Biochemist: What is the target, and where does the binder sit on it?

Structural biologist: It is a Hyphomicrobiales oxidoreductase, probably involved in sulfite reduction. The site spans helices and loops, with a hydrophobic patch bordered by charged side chains. All structures and effects here are computed predictions, untested by experiment.

Biochemist: The target sequence is: MSDKAHTPSLWTLDGFKENAYTRVETLEDGAASARMLVTLETFLSFEDAQREMIISRIGVELQPGEAVDALLPYLARLPMIALAFPAYTDGRSYSKAQLLRERHGYKGELRATGDVLLDQVAHMLRVGFTVLEVSHQPTIERLARGDLGGIAHAYQPAARTAPASGGYSWRRLAG

The starting design, a 74-residue minibinder, is: SEEEVRRYMREFAEYIAKYGPKGYHFAARVFRAMIREAGPAERERRRARRFLREQREKYGVEPDEEDAADDALD

In silico complex, binder last:
Amino acid sequence: MSDKAHTPSLWTLDGFKENAYTRVETLEDGAASARMLVTLETFLSFEDAQREMIISRIGVELQPGEAVDALLPYLARLPMIALAFPAYTDGRSYSKAQLLRERHGYKGELRATGDVLLDQVAHMLRVGFTVLEVSHQPTIERLARGDLGGIAHAYQPAARTAPASGGYSWRRLAG
Amino acid sequence: SEEEVRRYMREFAEYIAKYGPKGYHFAARVFRAMIREAGPAERERRRARRFLREQREKYGVEPDEEDAADDALD
């Protein structure tokens, strides 16, 4: 394992997990890595033969201003798409996640990257993110304790009278 | 697992057959990374190294430094 002094933690409903992807700028930089996370521009720059060989091991990160359209031909083969939140107030990646899941049926890992804070977690999960890349230490500590930040609304009387629909492995985002 | 290594070897051979050996060294580095990730027993790692040598010999590919290191382990 390489030393990564500021490597973000990856969080899921099943807990924290190891990051299998290494961010790289070029294929040459990532040749020793089993899985690579690249920009959209880099992904589109691959020759067809190269892309075919590595696509099952590639994640693509989209910035808020980049459309999902360029990835549509590849959705069945891409194991991971990352959607960036360069600031917590930038909401464009929520819409993209929803579009990928609901309109295009993307089944791979959706990863939220960038400025990911506790207040966003419930919404990110709701729109289809399955992995959150978190570097904000207080948020990491609260997630480690099972604190998802959105519990207050789920504790409404109506929620108590209706939780029969979700009273099993879900645990109201507590996972 | 032994099945993963066998699958990776088949996929590599199909790739080289389809696109030719021009990209052999890049493909071999990716293949090695996949083998390392799978974590197979030494016997399977040795099979993978021999497989790459056989592919080089089949297509007339000159070995690079990584190939030489593999050959030294056999």

What does the binder replacement Gly23→Tyr do?

Structural biologist: Predicted binding is much stronger. Gly23, in the binder's second helix, has no steady contact with the target. Tyrosine lies against the target's Ala49 and Gln50 and hydrogen-bonds to its Glu47, while binder Tyr15 gains a hydrogen bond to the Ala49 backbone. The ring probably fills empty space and brings its hydroxyl to a carboxylate. This mutant becomes the best design so far.

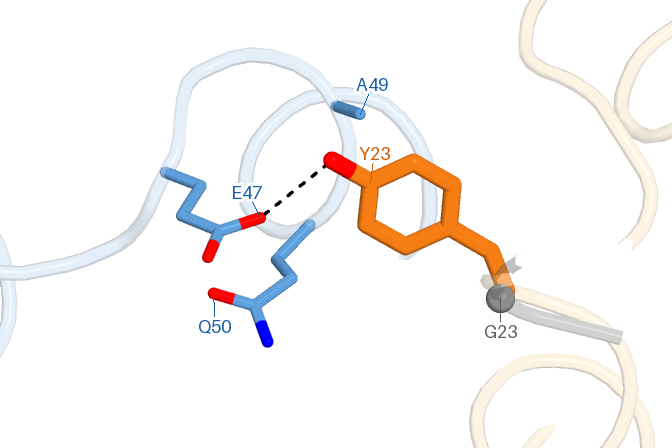
Gly23→Tyr, with the old residue in gray, the new one in orange, and target Glu47, Ala49 and Gln50 in blue. In every panel, a dashed line is a polar contact in that particular model; the description keeps to bonds found in a majority of the models.

Biochemist: What about adding Tyr15→Leu/Tyr19→His in the first helix?

Structural biologist: That gives a better predicted binder. Leu15 gives up tyrosine's packing and hydrogen bond with target Ala49, keeps Met53 and reaches Glu52. His19 still touches Ala49, hydrogen-bonds to Glu52 where tyrosine only rested against it, and adds Met53. Binder Lys18 gains a salt bridge to Glu52 and Tyr23 reaches Met53, although binder Val30 and Glu37 lose touch with Met53 and Ala34, respectively. Smaller side chains may fit together better around the methionine, but neither replacement can take the credit alone. Both are carried forward with Tyr23.

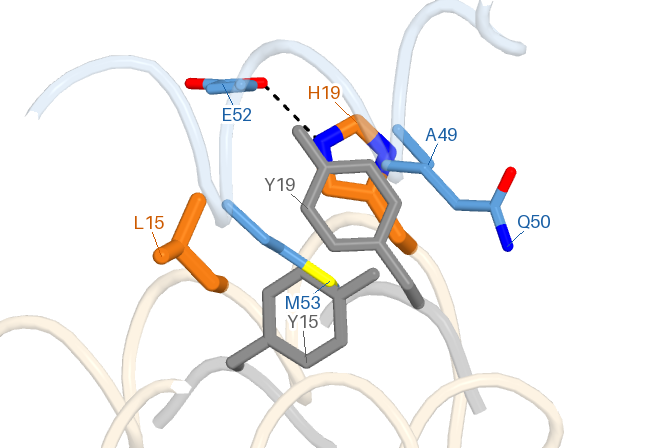
Tyr15→Leu/Tyr19→His with target Ala49, Gln50, Glu52 and Met53.

Biochemist: And Glu14→Arg on that design?

Structural biologist: Predicted binding is about the same. Glu14, in the first helix, has no lasting target partner, whereas arginine forms a salt bridge with target Glu52. Binder Lys18 and His19 already engage that carboxylate, so another partner may add little. The replacement is not kept.

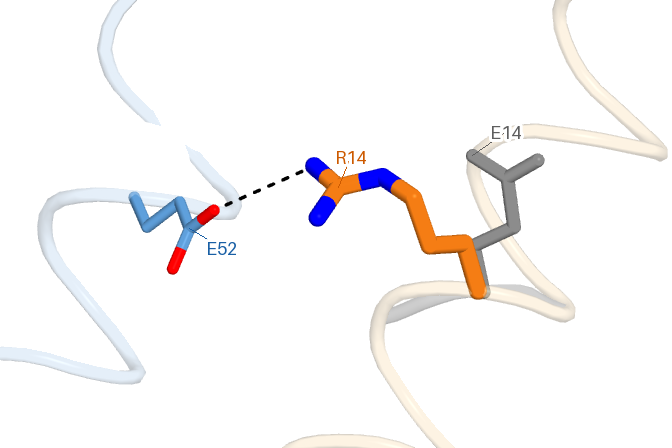
Glu14→Arg with target Glu52.

Biochemist: How does Met9→Glu fare?

Structural biologist: It leaves predicted binding essentially unchanged. Neither side chain makes steady contact with the target from this first-helix position, and Met9 stays.

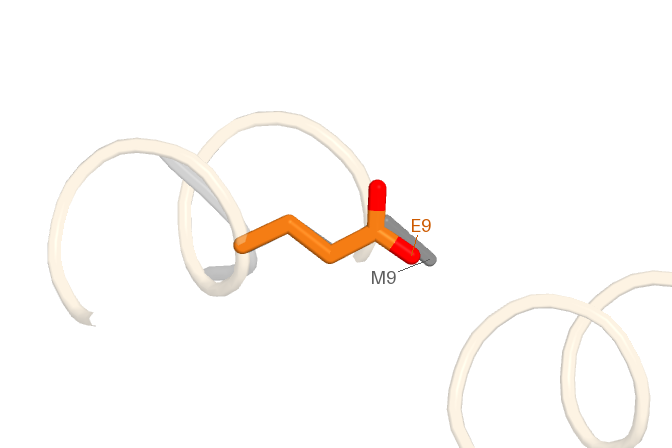
Met9→Glu, with no target residue near enough to draw.

Biochemist: What happens with Phe26→Met, in the second helix?

Structural biologist: The mutant is a much poorer predicted binder. Phe26 nestles against target Leu27, Gln50, Met53 and Ile54, and methionine keeps all but Leu27. Binder Ala27 also loses Met53 and Met34 loses Arg57, though His19 gains packing on Glu52 and Val30 on Arg57. A broad, rigid ring probably spans this patch better than a thin, flexible chain, so Phe26 remains.

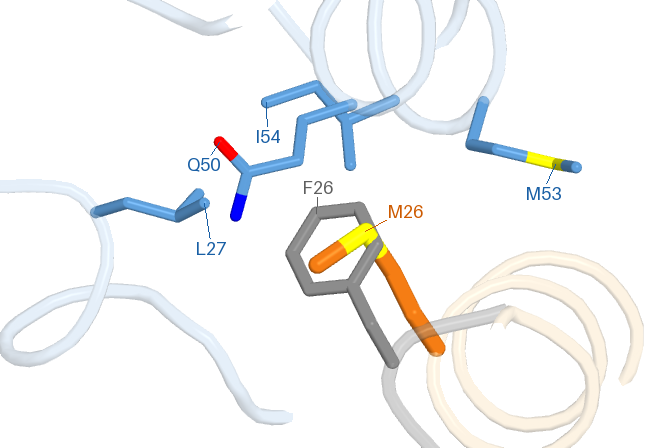
Phe26→Met with target Leu27, Gln50, Met53 and Ile54.

Biochemist: And Leu15→Phe?

Structural biologist: Predicted binding is much weaker than for the best design so far. Phenylalanine keeps target Met53 but trades Glu52 for Ala49. Binder His19 and Tyr23 both lose Met53, and new packing elsewhere, including Val30 on Met53, does not compensate. I infer that the bulkier ring disturbs how its neighbors surround the methionine.

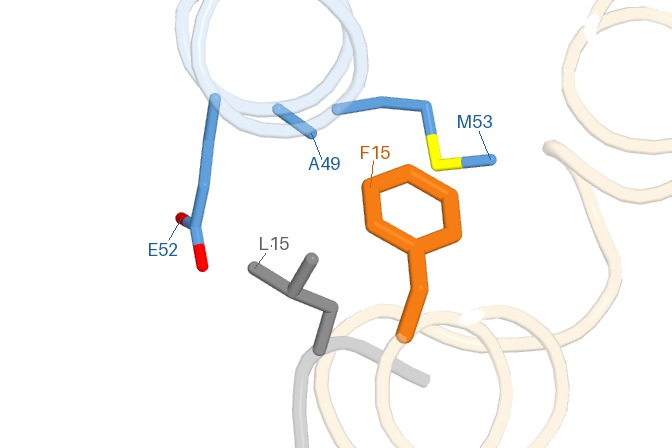
Leu15→Phe with target Ala49, Glu52 and Met53.

Biochemist: What does the second-helix pair Tyr23→Lys/Arg29→Ala do?

Structural biologist: It makes a far poorer predicted binder. Lys23 swaps the hydrogen bond to target Glu47 for a salt bridge and retains Gln50 and Met53, but loses Ala49. Arg29 only grazes target Ala31, and Ala29 is just as marginal against Ala32. Losing the ring at 23 seems the likelier cause, though this mutant cannot separate the two replacements.

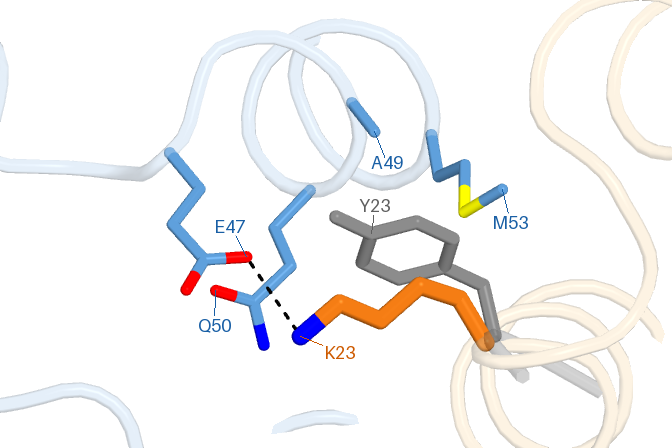
Tyr23→Lys with target Glu47, Ala49, Gln50 and Met53.

Biochemist: How about Tyr23→Phe alone?

Structural biologist: Predicted binding is weaker. Phenylalanine covers target Ala49, Gln50 and Met53 as tyrosine does, but lacks the hydroxyl that bonds to Glu47. With the packing preserved, this suggests that the hydrogen bond itself contributes. Tyr23 stays.

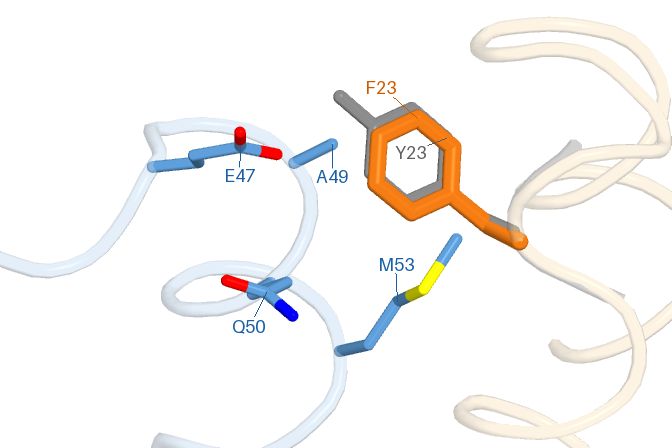
Tyr23→Phe with target Glu47, Ala49, Gln50 and Met53.

Biochemist: Farther along the second helix, what comes of Glu37→Trp?

Structural biologist: Much weaker predicted binding. Glu37 forms salt bridges with target Arg35 and Arg57. Tryptophan loses both and leans on target Ala20 and Ala34 instead, while binder Tyr8 picks up a hydrogen bond to Arg57. Those contacts appear to be a poor substitute for a carboxylate paired with two positive loop residues.

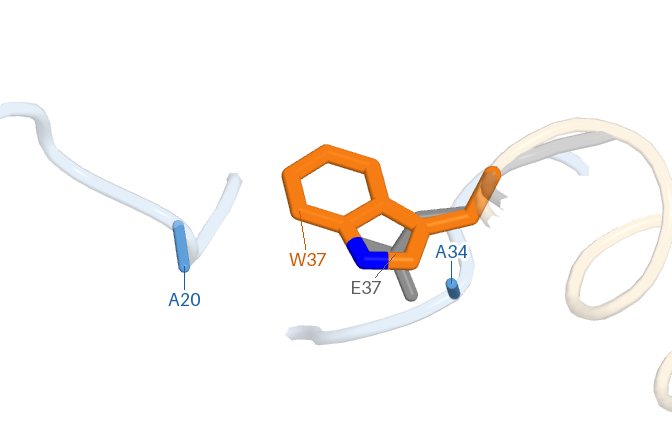
Glu37→Trp with target Ala20 and Ala34, the old binder overlaid on the new pose.

Biochemist: And Lys18→Glu, in the first helix?

Structural biologist: This mutant is a poorer predicted binder. Lysine's salt bridge with target Glu52 gives way to two negative charges close together, which probably turns attraction into repulsion.

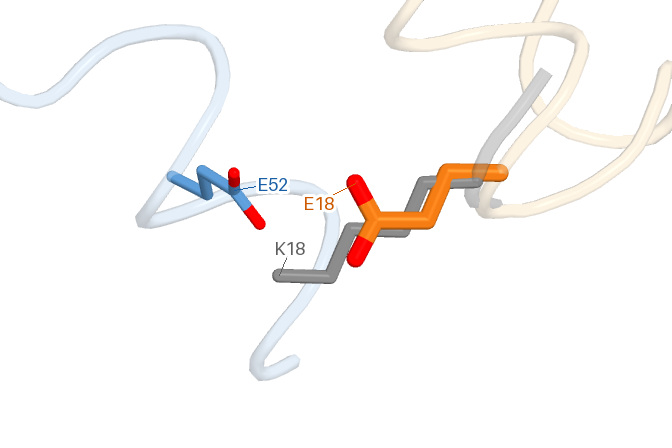
Lys18→Glu with target Glu52.

Biochemist: What about Leu15→Tyr/Ala17→Arg in the same helix?

Structural biologist: Predicted binding is weaker. Position 17 has no steady target contact with either residue. Tyr15 keeps target Met53, leaves Glu52, and regains its packing and backbone hydrogen bond with Ala49. As with phenylalanine there, binder His19 and Tyr23 lose Met53 while Val30 gains it. That shared pattern points to the ring at 15, although an effect of Arg17 cannot be excluded.

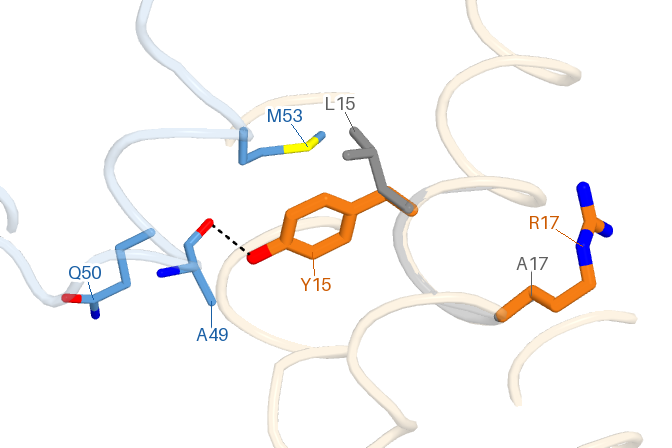
Leu15→Tyr/Ala17→Arg with target Ala49, Gln50 and Met53, the old binder overlaid on the new pose.

Biochemist: How does Arg10→Glu/Ala68→Glu compare?

Structural biologist: Predicted binding is roughly level with the best design so far. These positions, in the first and fourth helices, make no lasting target contact before or after. Neither replacement is kept.

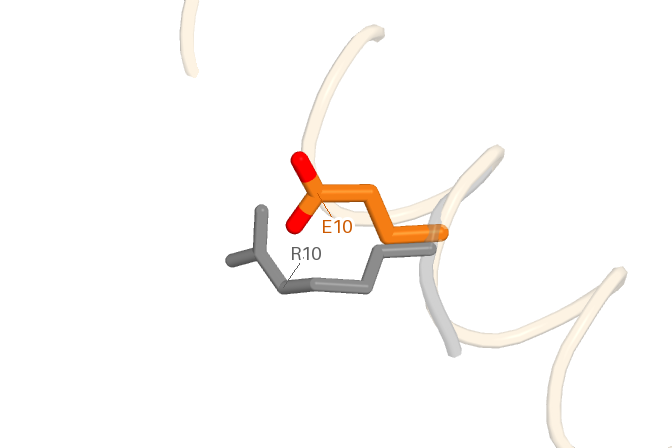
Arg10→Glu, with no target residue close enough to show.

Biochemist: What does Glu37→Gln do?

Structural biologist: It yields a much poorer predicted binder. Glutamine touches target Ala34 but forfeits the salt bridges to Arg35 and Arg57, and added packing by binder Lys18, Val30 and Ala33 does not make up for it. Glutamine is nearly glutamate's size, so lost charge is the simplest explanation for both this result and the tryptophan one.

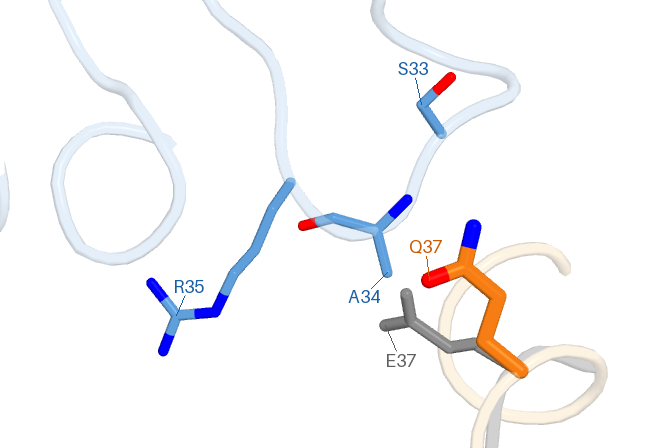
Glu37→Gln with target Ser33, Ala34 and Arg35, the old binder overlaid on the new pose.

Biochemist: And Ala13→Glu?

Structural biologist: There is no appreciable change in predicted binding. Neither residue engages the target steadily from this spot in the first helix, so Ala13 remains.

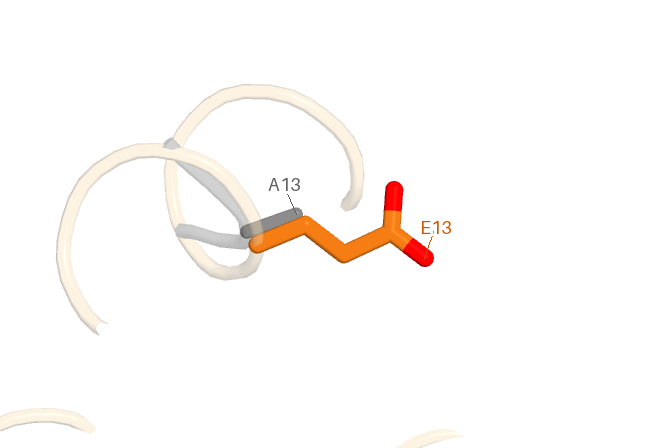
Ala13→Glu, with no target residue within drawing range.

Biochemist: What happens with Leu15→Phe/Val30→Pro?

Structural biologist: Predicted binding is far weaker. Phe15 again trades target Glu52 for Ala49, and binder His19 and Tyr23 lose Met53. Val30 sits against target Ile54, which proline merely brushes. Binder Glu37 loses its salt bridge to Arg57, while Tyr23 and Ala33 gain packing on target Glu47 and Ala34, respectively. Proline may distort the second helix, but Phe15 alone is already very costly, so proline's share is unclear.

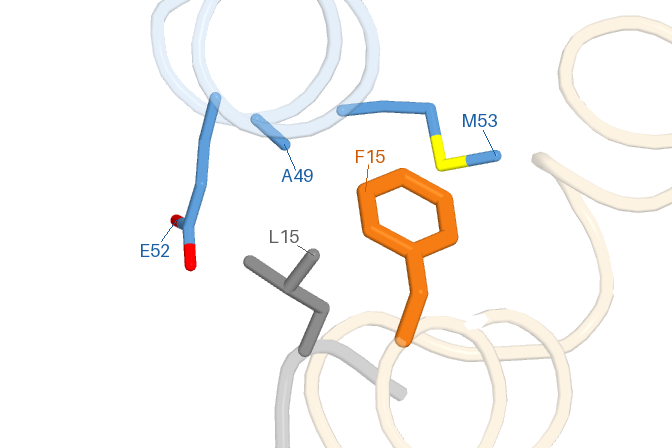
Leu15→Phe with target Ala49, Glu52 and Met53.

Biochemist: Which design is best overall?

Structural biologist: The one carrying Tyr15→Leu/Tyr19→His/Gly23→Tyr. It is a much better predicted binder than the start, and its interface is modelled with confidence.

Its sequence is: SEEEVRRYMREFAELIAKHGPKYYHFAARVFRAMIREAGPAERERRRARRFLREQREKYGVEPDEEDAADDALD

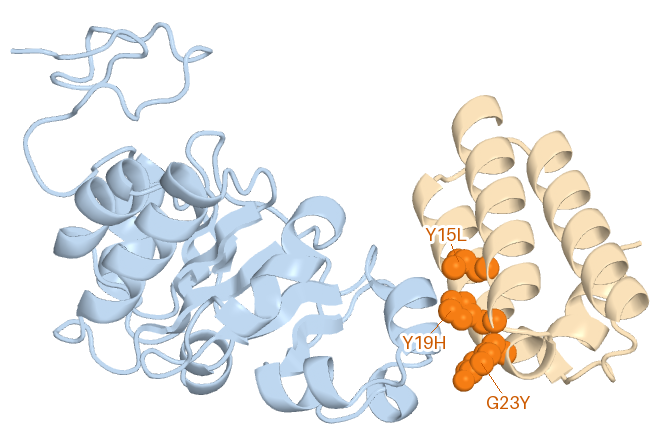
The final complex, with the target in pale blue, the binder in pale orange, and side chains that differ from the start as orange spheres.

Biochemist: So what does this target want from a binder?

Structural biologist: The predictions favor two helices that enclose target Met53, using binder Leu15, His19, Tyr23, Phe26 and Ala27. Position 23 does best with a ring bearing a hydroxyl for target Glu47, and position 26 with a ring that spans target Leu27 and Ile54. Binder Val30 and Met34 extend the packing to Ile54 and Arg57. Around this core, they favor complementary polar groups: a negative residue at 37 for target Arg35 and Arg57, and a positive one at 18, alongside a hydrogen-bonding His19, for target Glu52.

They argue against an aromatic residue at 15, methionine at 26, removing the hydroxyl at 23, a negative charge at 18 and a neutral residue at 37. Proline at 30 is suspect on general chemical grounds. The charge changes at 9, 10, 13, 14 and 68 make little predicted difference.